Side-chain replacements in a minibinder for an ant DUF4806 protein

The target is a DUF4806 domain-containing protein from Myrmicinae, or possibly one domain of it: MEEVKYEILTLKRNQEYIKEGMDILLTTNNNIDVNKFSRLLPITTVESFNDIDNALGNSEEDFKSLMQYLNLAHGETVNQLVPSVMKLIMKKDVSIHFSGCGKKKKRDFSATNIAAAVFGIVSKKIPNATRSEMFKRISKFLAESGDREGGRKARLNAVN

The starting design is an 88-residue minibinder: MDKIEKLLERIIEKIEDDEDREFVRRVFREPAEGGDDEGYRKLREILKGKDEEEILDLQYNLARAYVDNDSSEVWELMQGIRELISEL

Predicted complex (target, then binder):
């Protein structure tokens, strides 16, 4: 008698889990093909970054659409997920401008609407992630942009 | 309604000073009644008194709260706070 009750409760729990997984997959599939960010991302210029960031500040619908698109990123840990999300967002030609690179003024990525979407999607996918872990990994990603390809040449071209 | 109040309390709990906390609580629960410029000016002064780590905590918690509640009011708060921070 009690064993049958336990089995029934387990089946109900498993059905709810499967239903939630299916709803996520269907929503993701429906939004990928019509999501405006599939053609706008990754961002390749600072000008486009600014335009997109301003649009996000003026449209909750665009903000939701960005988060839905970033849901495509994979990773079970902060160290895996953050780089995947950041690569969906921007090319190195943009991210190099956001590292604390030693220009007169630092462009702070954390103050952007795009960063808020990253905070949101990472916290949704990894609820146990701490702010410190996330910011450290974002900062590492931005710092590595100068070293991935042509770092010394890019420095000379940037009038250093 | 109850979800919005719980969200506001979680955000407000990050404010250590009792008078600042009550001021922000009033701004969020009593939207501008002819004094909205005063409320946002006071909030700007509170944010000026916060260090970089406290500002980052606020921004992270707002983004988390938006995701957890799917609330247009939290999104509007996020935009208002971000604009105030950018003026600092």
């Amino acid at each position: 008698m009690e064993e049958v009750k336990y089995e029934i409760l387990t089946l109900k729990r498993n059905q709810e889990y499967i239903k939630e997984g299916m709803d996520i997959l269907l929503t993701t599939n429906n939004n990928i093909d019509v999501n405006k960010f599939s053609r706008l991302l990754p961002i390749t210029t600072v000008e486009s970054f600014n335009d997109i960031d301003n649009a996000l500040g003026n449209s909750e619908e665009d903000f939701k659409s960005l988060m839905q698109y970033l849901n495509l990123a994979h990773g079970e840990t902060v160290n895996q997920l953050v780089p995947s999300v950041m690569k969906l967002i921007m090319k190195k030609d943009v991210s190099i401008h956001f590292s604390g690179c030693g220009k007169k003024k630092k462009r702070d990525f954390s103050a952007t609407n795009i960063a808020a979407a990253v905070f949101g999607i990472v916290s949704k996918k990894i609820p146990n992630a701490t702010r410190s872990e996330m910011f450290k990994r974002i900062s590492k990603f931005l710092a590595e942009s100068g070293d991935r390809e042509g770092g010394r040449k890019a420095r000379l071209n940037a009038v250093n | 309604m109850d979800k919005i109040e719980k969200l506001l309390e979680r955000i407000i709990e990050k404010i250590e000073d009792d008078e600042d906390r009550e001021f922000v609580r009033r701004v969020f629960r009593e939207p501008a009644e002819g004094g909205d410029d005063e409320g946002y000016r006071k909030l700007r002064e509170i944010l000026k008194g916060k260090d970089e780590e406290e500002i980052l905590d606020l921004q992270y918690n707002l983004a988390r709260a938006y995701v957890d509640n799917d609330s247009s009011e939290v999104w509007e708060l996020m935009q208002g706070i971000r604009e105030l921070i950018s003026e600092l």

The site is a largely helical surface of the target. The binder's fourth helix lies along target Phe119, Ser123, Arg131, Met134 and Phe135, while its fourth and fifth helices both reach the stretch from target Gly57 to Met67. Every structure and binding effect described here comes from computation, and none has been measured in a laboratory.

Each mutant is made from, and compared with, the parent sequence, meaning the best design up to that point. Replacements are always in the binder.

Mutant 1. What does Leu56Ala + Gln59Ser do to the starting design? Result: The pair is predicted to be very harmful. In the parent, binder Leu56 rests against target Arg131 and Phe135, and binder Gln59 grazes target Ser110, Ala111 and Phe119. The mutant cannot be placed reliably on the target. Both new side chains are shorter and may leave gaps, but their effects cannot be separated.

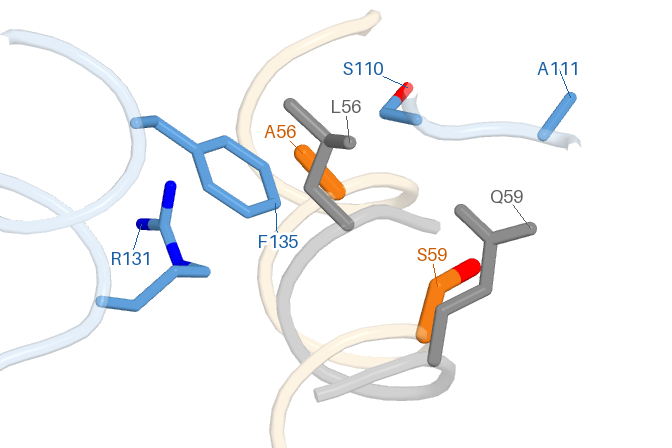
Leu56Ala + Gln59Ser overlaid on the parent's pose near target Ser110, Ala111, Arg131 and Phe135, with old side chains gray, new ones orange and target residues blue. These views use one predicted model apiece and draw its polar contacts as dashes; a bond that most other predictions lack is treated as absent in the text.

Mutant 2. How does Glu53Asp + Tyr66Glu + Val67Ala fare? Result: Predicted affinity decreases sharply, and no dependable binding position emerges. Binder Glu53 originally forms a salt bridge with target Arg131. Binder Tyr66 hydrogen-bonds to target Glu60 and leans on Phe63, while binder Val67 sits against target Met67, Gly120 and Lys124. Shorter reach at 53 and 67 could be responsible, as could a new negative charge beside target Glu60.

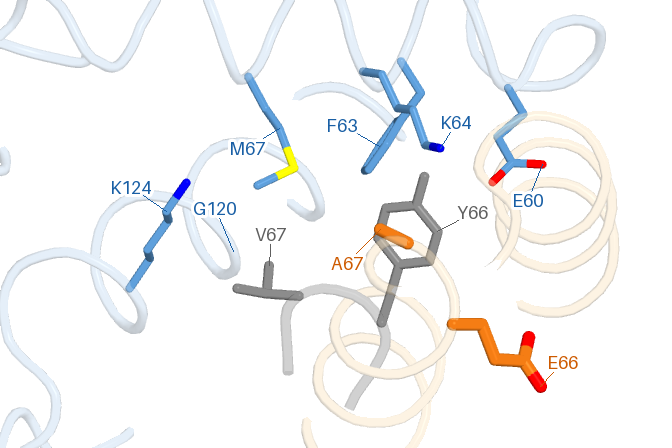
Tyr66Glu and Val67Ala on the parent's pose, with target Glu60, Phe63, Lys64, Met67, Gly120 and Lys124.

Mutant 3. What is the effect of Tyr60Met? Result: The mutant is much less likely to bind, by the model. Binder Tyr60 nestles among target Phe119, Ser123, Arg131 and Met134 and hydrogen-bonds to the backbone of Ala129. With methionine, the binder's placement becomes uncertain. A flexible chain with no hydroxyl probably fills this partly polar hollow less well than the broad ring.

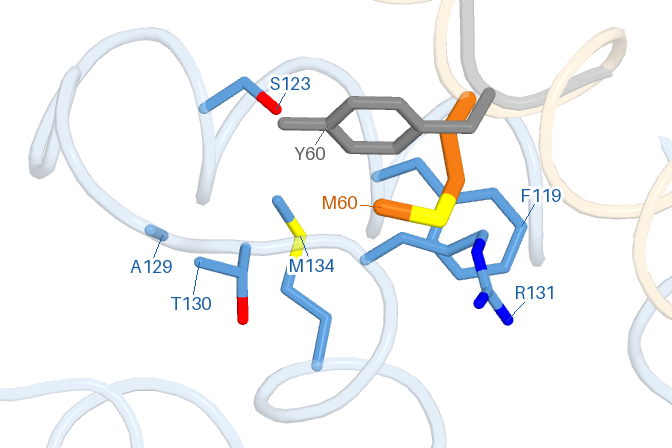
Tyr60Met among target Phe119, Ser123, Ala129, Thr130, Arg131 and Met134.

Mutant 4. What follows from Glu53Lys? Result: The replacement is predicted to destabilize the complex severely, leaving no trustworthy pose. Binder Glu53 pairs with the positive charge of target Arg131. Lysine cannot make that salt bridge and would bring a like charge to the arginine, which plausibly explains the outcome.

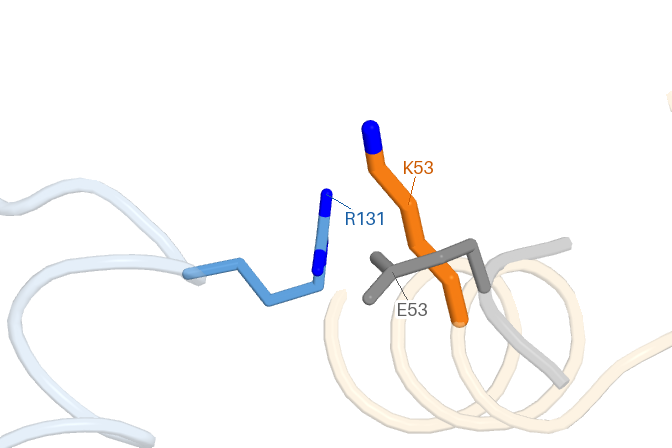
Glu53Lys beside target Arg131.

Mutant 5. How does Arg64Gln + Ser71Asn + Trp75Tyr compare with the parent? Result: The predicted effect is strongly negative. Binder Arg64 touches target Ser123 and hydrogen-bonds to the backbone of Pro127, binder Ser71 brushes target Glu60, and binder Trp75 covers target Gly57 through Glu60 as well as Phe63. The mutant has no reliable arrangement in which to examine new contacts, so no single replacement can be blamed.

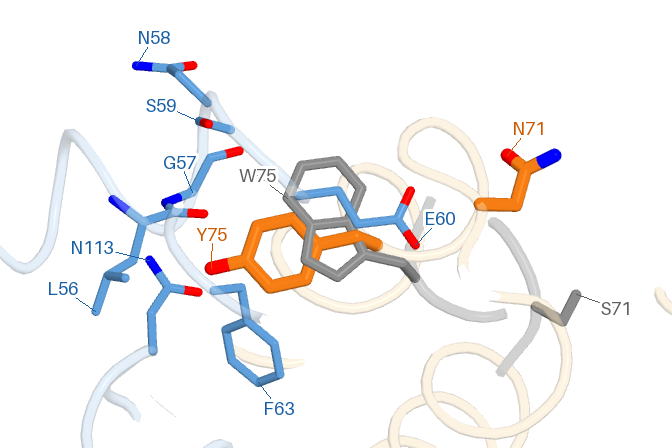
Trp75Tyr and Ser71Asn superimposed on the parent's pose, near target Leu56 through Glu60, Phe63 and Asn113.

Mutant 6. What happens with Leu56Tyr + Tyr66Phe? Result: Predicted affinity decreases steeply, and the model cannot settle on a complex. A tyrosine at binder position 56 may crowd target Arg131 and Phe135, where leucine fits. Phenylalanine at 66 keeps the ring but lacks the hydroxyl that can hydrogen-bond to target Glu60. Either change could account for the loss.

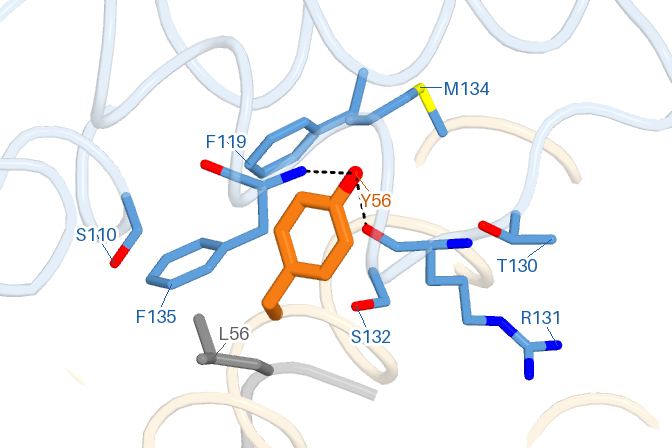
Leu56Tyr with target Ser110, Phe119, Arg131, Met134, Phe135 and their neighbors.

Mutant 7. What does Tyr66Trp + Val67Pro bring? Result: This combination is predicted to be highly harmful, with no credible docking. Tryptophan changes the size and hydrogen-bonding geometry of the ring facing target Glu60 and Phe63. Proline lacks a backbone amide hydrogen and may distort the binder's fourth helix where valine meets target Gly120 and Lys124. Neither explanation is tested separately.

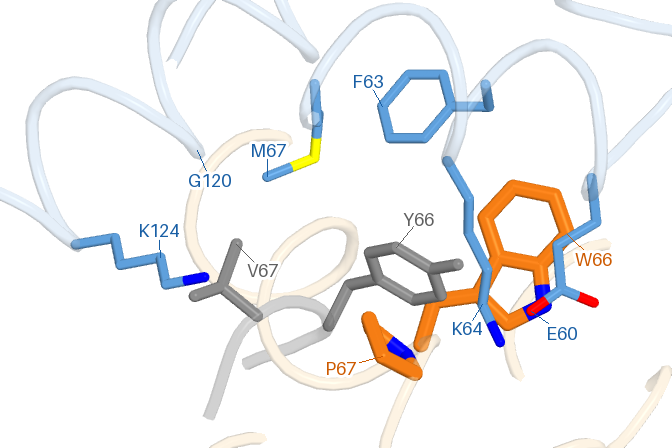
Tyr66Trp and Val67Pro placed on the parent's pose, with target Glu60, Phe63, Lys64, Met67, Gly120 and Lys124.

Mutant 8. How does the binder respond to Gln59Asn? Result: By the model, it is far less likely to bind, and its position is unresolved. Binder Gln59 makes only glancing contact with target Ser110, Ala111 and Phe119, so the contacts do not explain so large an effect. Asparagine has shorter reach and generally suits helices less well, and either property might matter.

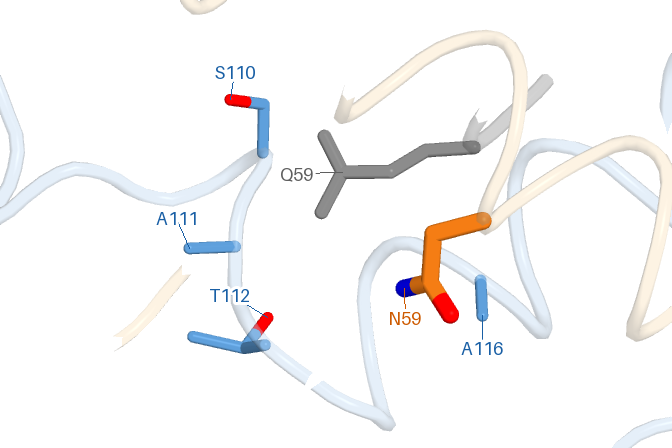
Gln59Asn overlaid on the parent's pose beside target Ser110, Ala111, Thr112 and Ala116.

Mutant 9. What is the outcome of Asp57Glu + Tyr66Arg? Result: The pair is predicted to destabilize the complex greatly, and no convincing pose remains. Binder Asp57 lies against target Arg131 in a salt bridge, and glutamate keeps the charge but moves it outward. Arginine at 66 could in principle pair with target Glu60, but it gives up the aromatic ring against Phe63. The cause could lie at either position.

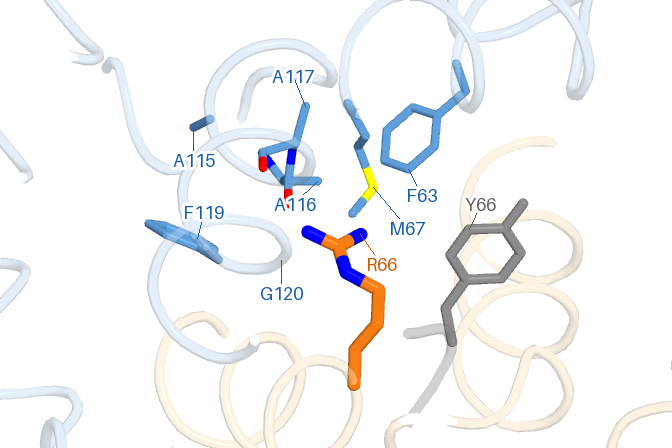
Tyr66Arg on the parent's pose, near target Phe63, Met67, Ala116, Phe119 and Gly120.

Mutant 10. What does Gly80Ile do? Result: The replacement is predicted to be helpful. Neither glycine nor isoleucine at this binder position keeps up any contact with the target, so the benefit is presumably indirect. Glycine makes a helix flexible, and isoleucine may steady the fifth helix, which carries binder Trp75, Met78 and Arg82. This mutant becomes the parent sequence.

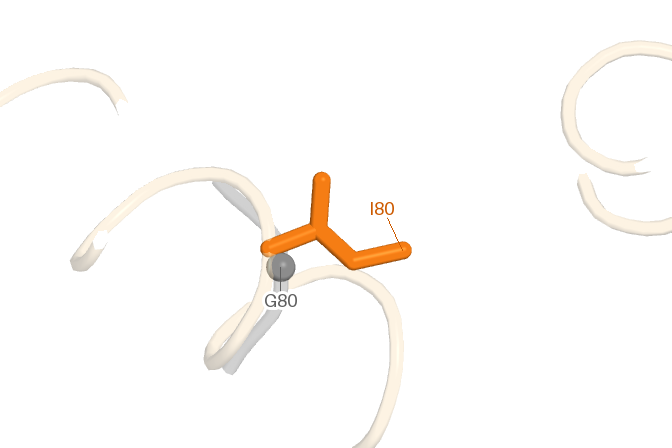
Gly80Ile, with no target residue near enough to be shown.

Mutant 11. How does Tyr60Met + Asn61Tyr + Trp75Tyr perform? Result: Predicted affinity decreases. Binder Met60 still touches target Arg131 and Met134 but loses the tyrosine's contacts with Phe119 and Ser123. Binder Tyr61 gives up the hydrogen bond that Asn61 makes to target Arg131 in this parent. Binder Tyr75 gains hydrogen bonds to the target backbone at Leu56, Gly57 and Ser59. Elsewhere, binder Glu53 settles against target Arg131, and binder Gln79 loses a hydrogen bond to target Asn113. The losses seem to outweigh the gains, in keeping with Tyr60Met alone in mutant 3.

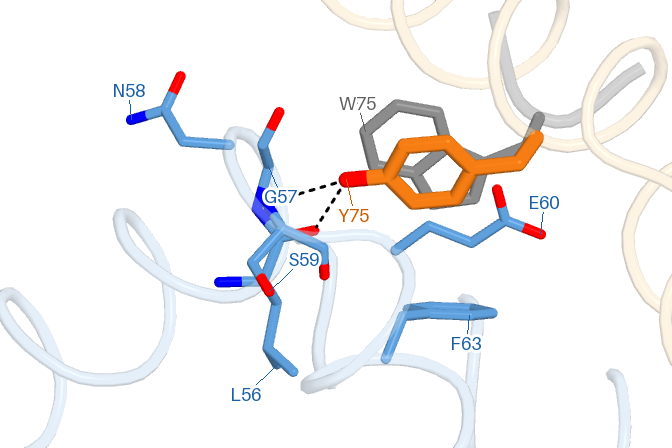
Trp75Tyr with target Leu56 through Glu60 and Phe63.

Mutant 12. What comes of Glu83Asp? Result: It is predicted to be harmless, with essentially no change. Binder position 83 has no lasting contact with the target before or after, and the charge is conserved. The parent sequence stays as it is.

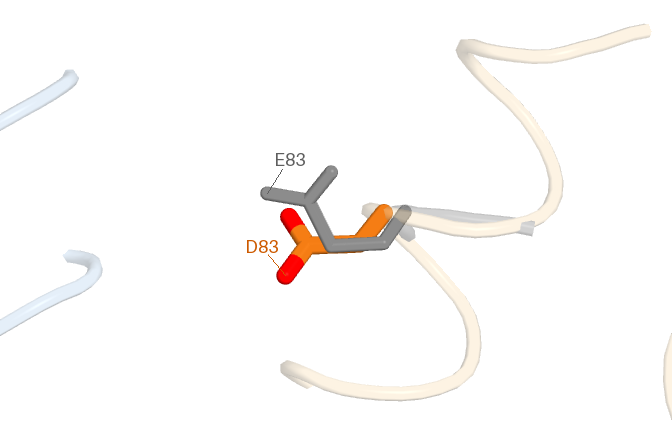
Glu83Asp, with no target residue within drawing distance.

Mutant 13. What is the effect of Asn61Gln + Tyr66Met + Arg82His? Result: The predicted effect is heavily negative, and the binder has no dependable placement. All three original residues make hydrogen bonds: binder Asn61 to target Arg131, binder Tyr66 to target Glu60, and binder Arg82 to target Asn113. Methionine also removes the ring against target Phe63 and Lys64. Disturbing these together may be too much, though their shares are unknown.

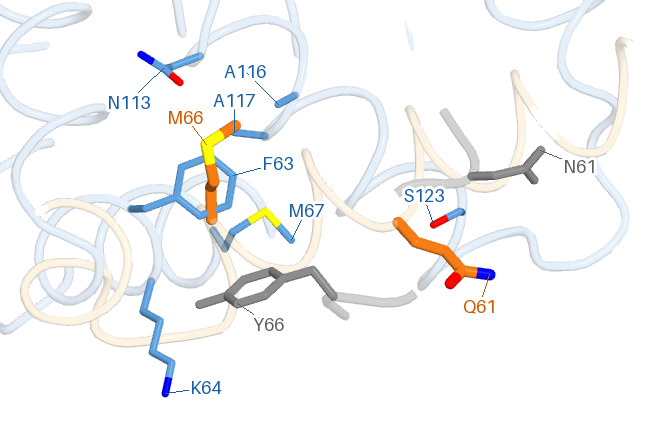
Tyr66Met and Asn61Gln laid over the parent's pose, near target Phe63, Lys64, Met67, Ala116 and Ser123.

Mutant 14. How does Lys14Arg + Arg64Lys + Trp75Tyr fare? Result: Predicted affinity increases. Where tryptophan lies across the target surface, binder Tyr75 hydrogen-bonds to the backbone of target Leu56, Gly57, Ser59 and Glu60 while staying against Glu60 and Phe63. Binder position 14 remains out of contact, and binder Lys64 only skims target Ser123. The pose shifts, bringing binder Ala63 against target Ala116 and taking binder Tyr60 off target Ser123. The new hydrogen bonds are a plausible source of the gain, but Trp75Tyr is never isolated and also appears in mutants 5 and 11, which fare worse than their parents. All three replacements enter the parent sequence.

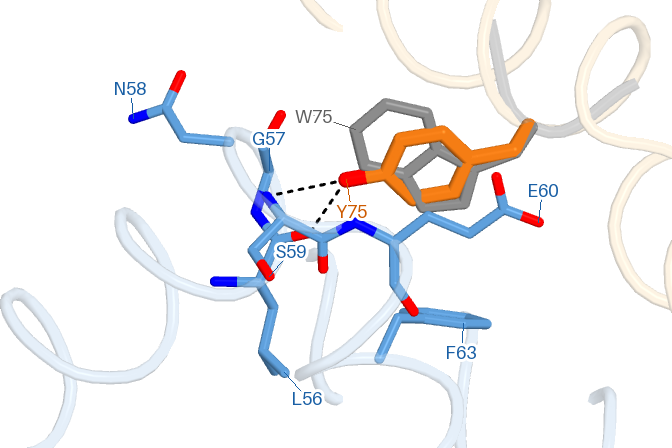
Trp75Tyr beside target Leu56, Gly57, Asn58, Ser59, Glu60 and Phe63.

Mutant 15. What does Ser86Arg change? Result: Predicted affinity stays about level. Binder Ser86 has no persistent target contact, and arginine only just reaches target Asp53. The pose moves, letting binder Gln59 hydrogen-bond to the backbone of target Ser110 and returning binder Tyr60 to target Ser123, without clear benefit. The replacement is not kept.

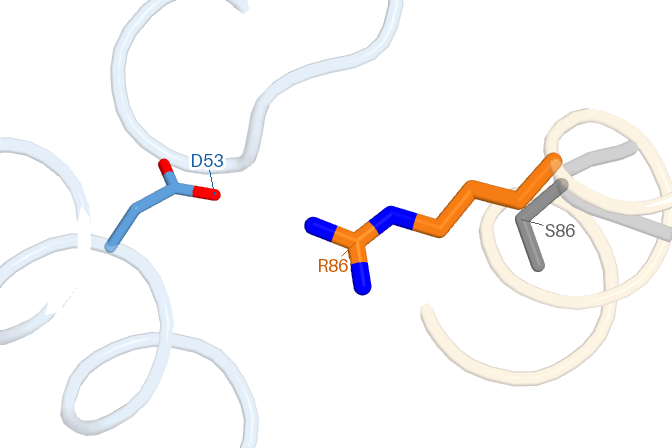
Ser86Arg near target Asp53.

Mutant 16. What does Glu83Asp do in the current parent? Result: It is again predicted to be harmless, and it is not carried forward. Binder position 83 still stays clear of the target. The pose shifts and the same Gln59 and Tyr60 contacts appear as in mutant 15, which suggests that they reflect small variations in placement more than either replacement.

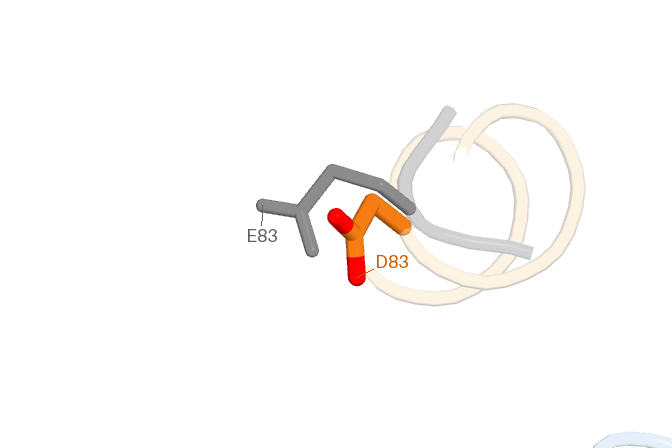
Glu83Asp, with no target residue close enough to appear.

Mutant 17. What happens with Glu76Ile + Met78Ile? Result: The mutant is much less likely to bind, by the model, and yields no reliable complex. Binder Glu76 has no regular target contact, whereas binder Met78 rests on target Phe63. Isoleucine is shorter and branches near the backbone, so it may miss that ring. Two new branched residues might also strain the helix.

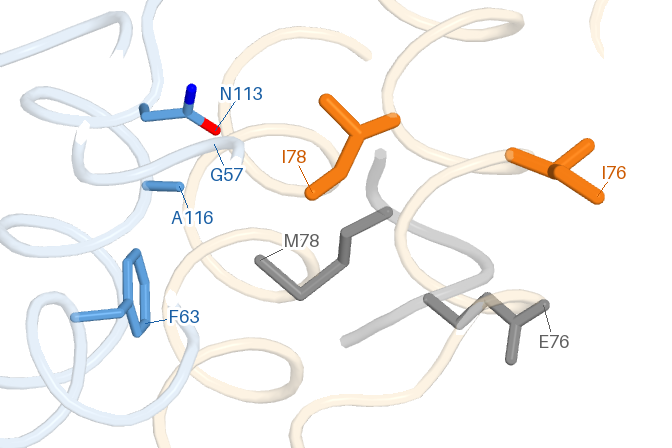
Met78Ile and Glu76Ile on the parent's pose, with target Gly57, Phe63, Asn113 and Ala116.

Mutant 18. How does Arg82Val + Ser86Arg compare with the parent? Result: The pair is predicted to stabilize the complex. Binder Val82 keeps contact with target Thr112 but loses the arginine's hold on Asn113. Binder Arg86 now forms a salt bridge with target Asp53 and lies against Ala111, hydrogen-bonding to its backbone. As the pose shifts, binder Gln59 engages target Ser110 and Phe119, and binder Tyr60 regains target Ser123. Binder Asp57, Ala63 and Gln79 lose contacts with target Arg131, Ala116 and Asn113, respectively. Since Ser86Arg alone is neutral, removing the bulky positive Arg82 one helical turn away may let Arg86 settle in, although Arg82Val is not tested alone. Both replacements are kept.

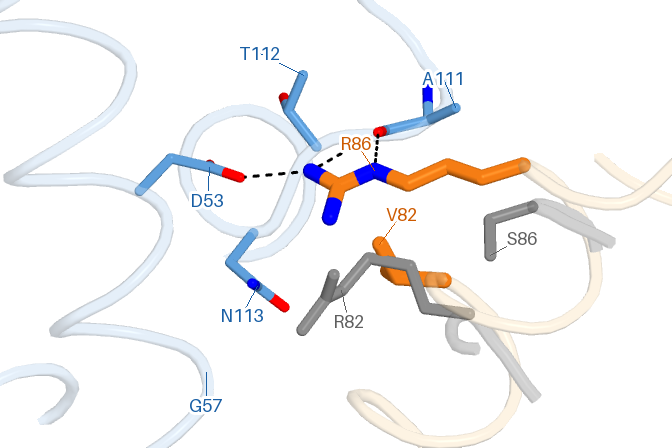
Arg82Val + Ser86Arg with target Asp53, Gly57, Ala111, Thr112 and Asn113.

Mutant 18 is the best design overall. It carries Lys14Arg + Arg64Lys + Trp75Tyr + Gly80Ile + Arg82Val + Ser86Arg, has a confidently modelled interface, and is predicted to be far more likely to bind than the starting design.

Its sequence is: MDKIEKLLERIIERIEDDEDREFVRRVFREPAEGGDDEGYRKLREILKGKDEEEILDLQYNLAKAYVDNDSSEVYELMQIIVELIREL

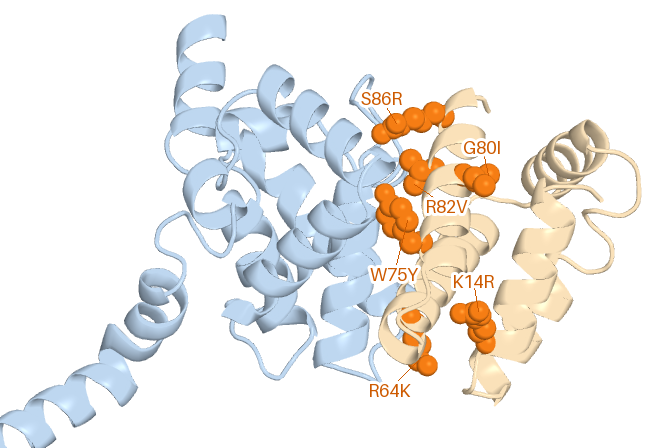
The whole final complex, with the target pale blue, the binder pale orange and the side chains that differ from the start as orange spheres.

What does this target want from a binder? On the binder's fourth helix, the predictions favor acidic residues at 53 and 57 facing target Arg131, glutamine at 59 reaching target Ser110 and Phe119, and tyrosine at 60 filling the hollow by target Phe119 and Met134. They also favor keeping leucine at 56 against target Phe135, tyrosine at 66 against target Glu60 and Phe63, and valine at 67 against target Gly120 and Lys124, although these three are only ever changed alongside others.

On the fifth helix, the predictions favor tyrosine at 75 for hydrogen bonds to the target backbone, methionine at 78 against target Phe63, and a compact valine at 82 together with arginine at 86 for target Asp53. The evidence for these also comes from combined replacements. Isoleucine is favored over glycine at 80, even without a target contact.

The clearest things to avoid, by the model, are lysine at binder position 53, asparagine at 59 and methionine at 60, each very harmful on its own in the starting design. Every mutant that gives up binder Tyr66 is also predicted to bind far less well.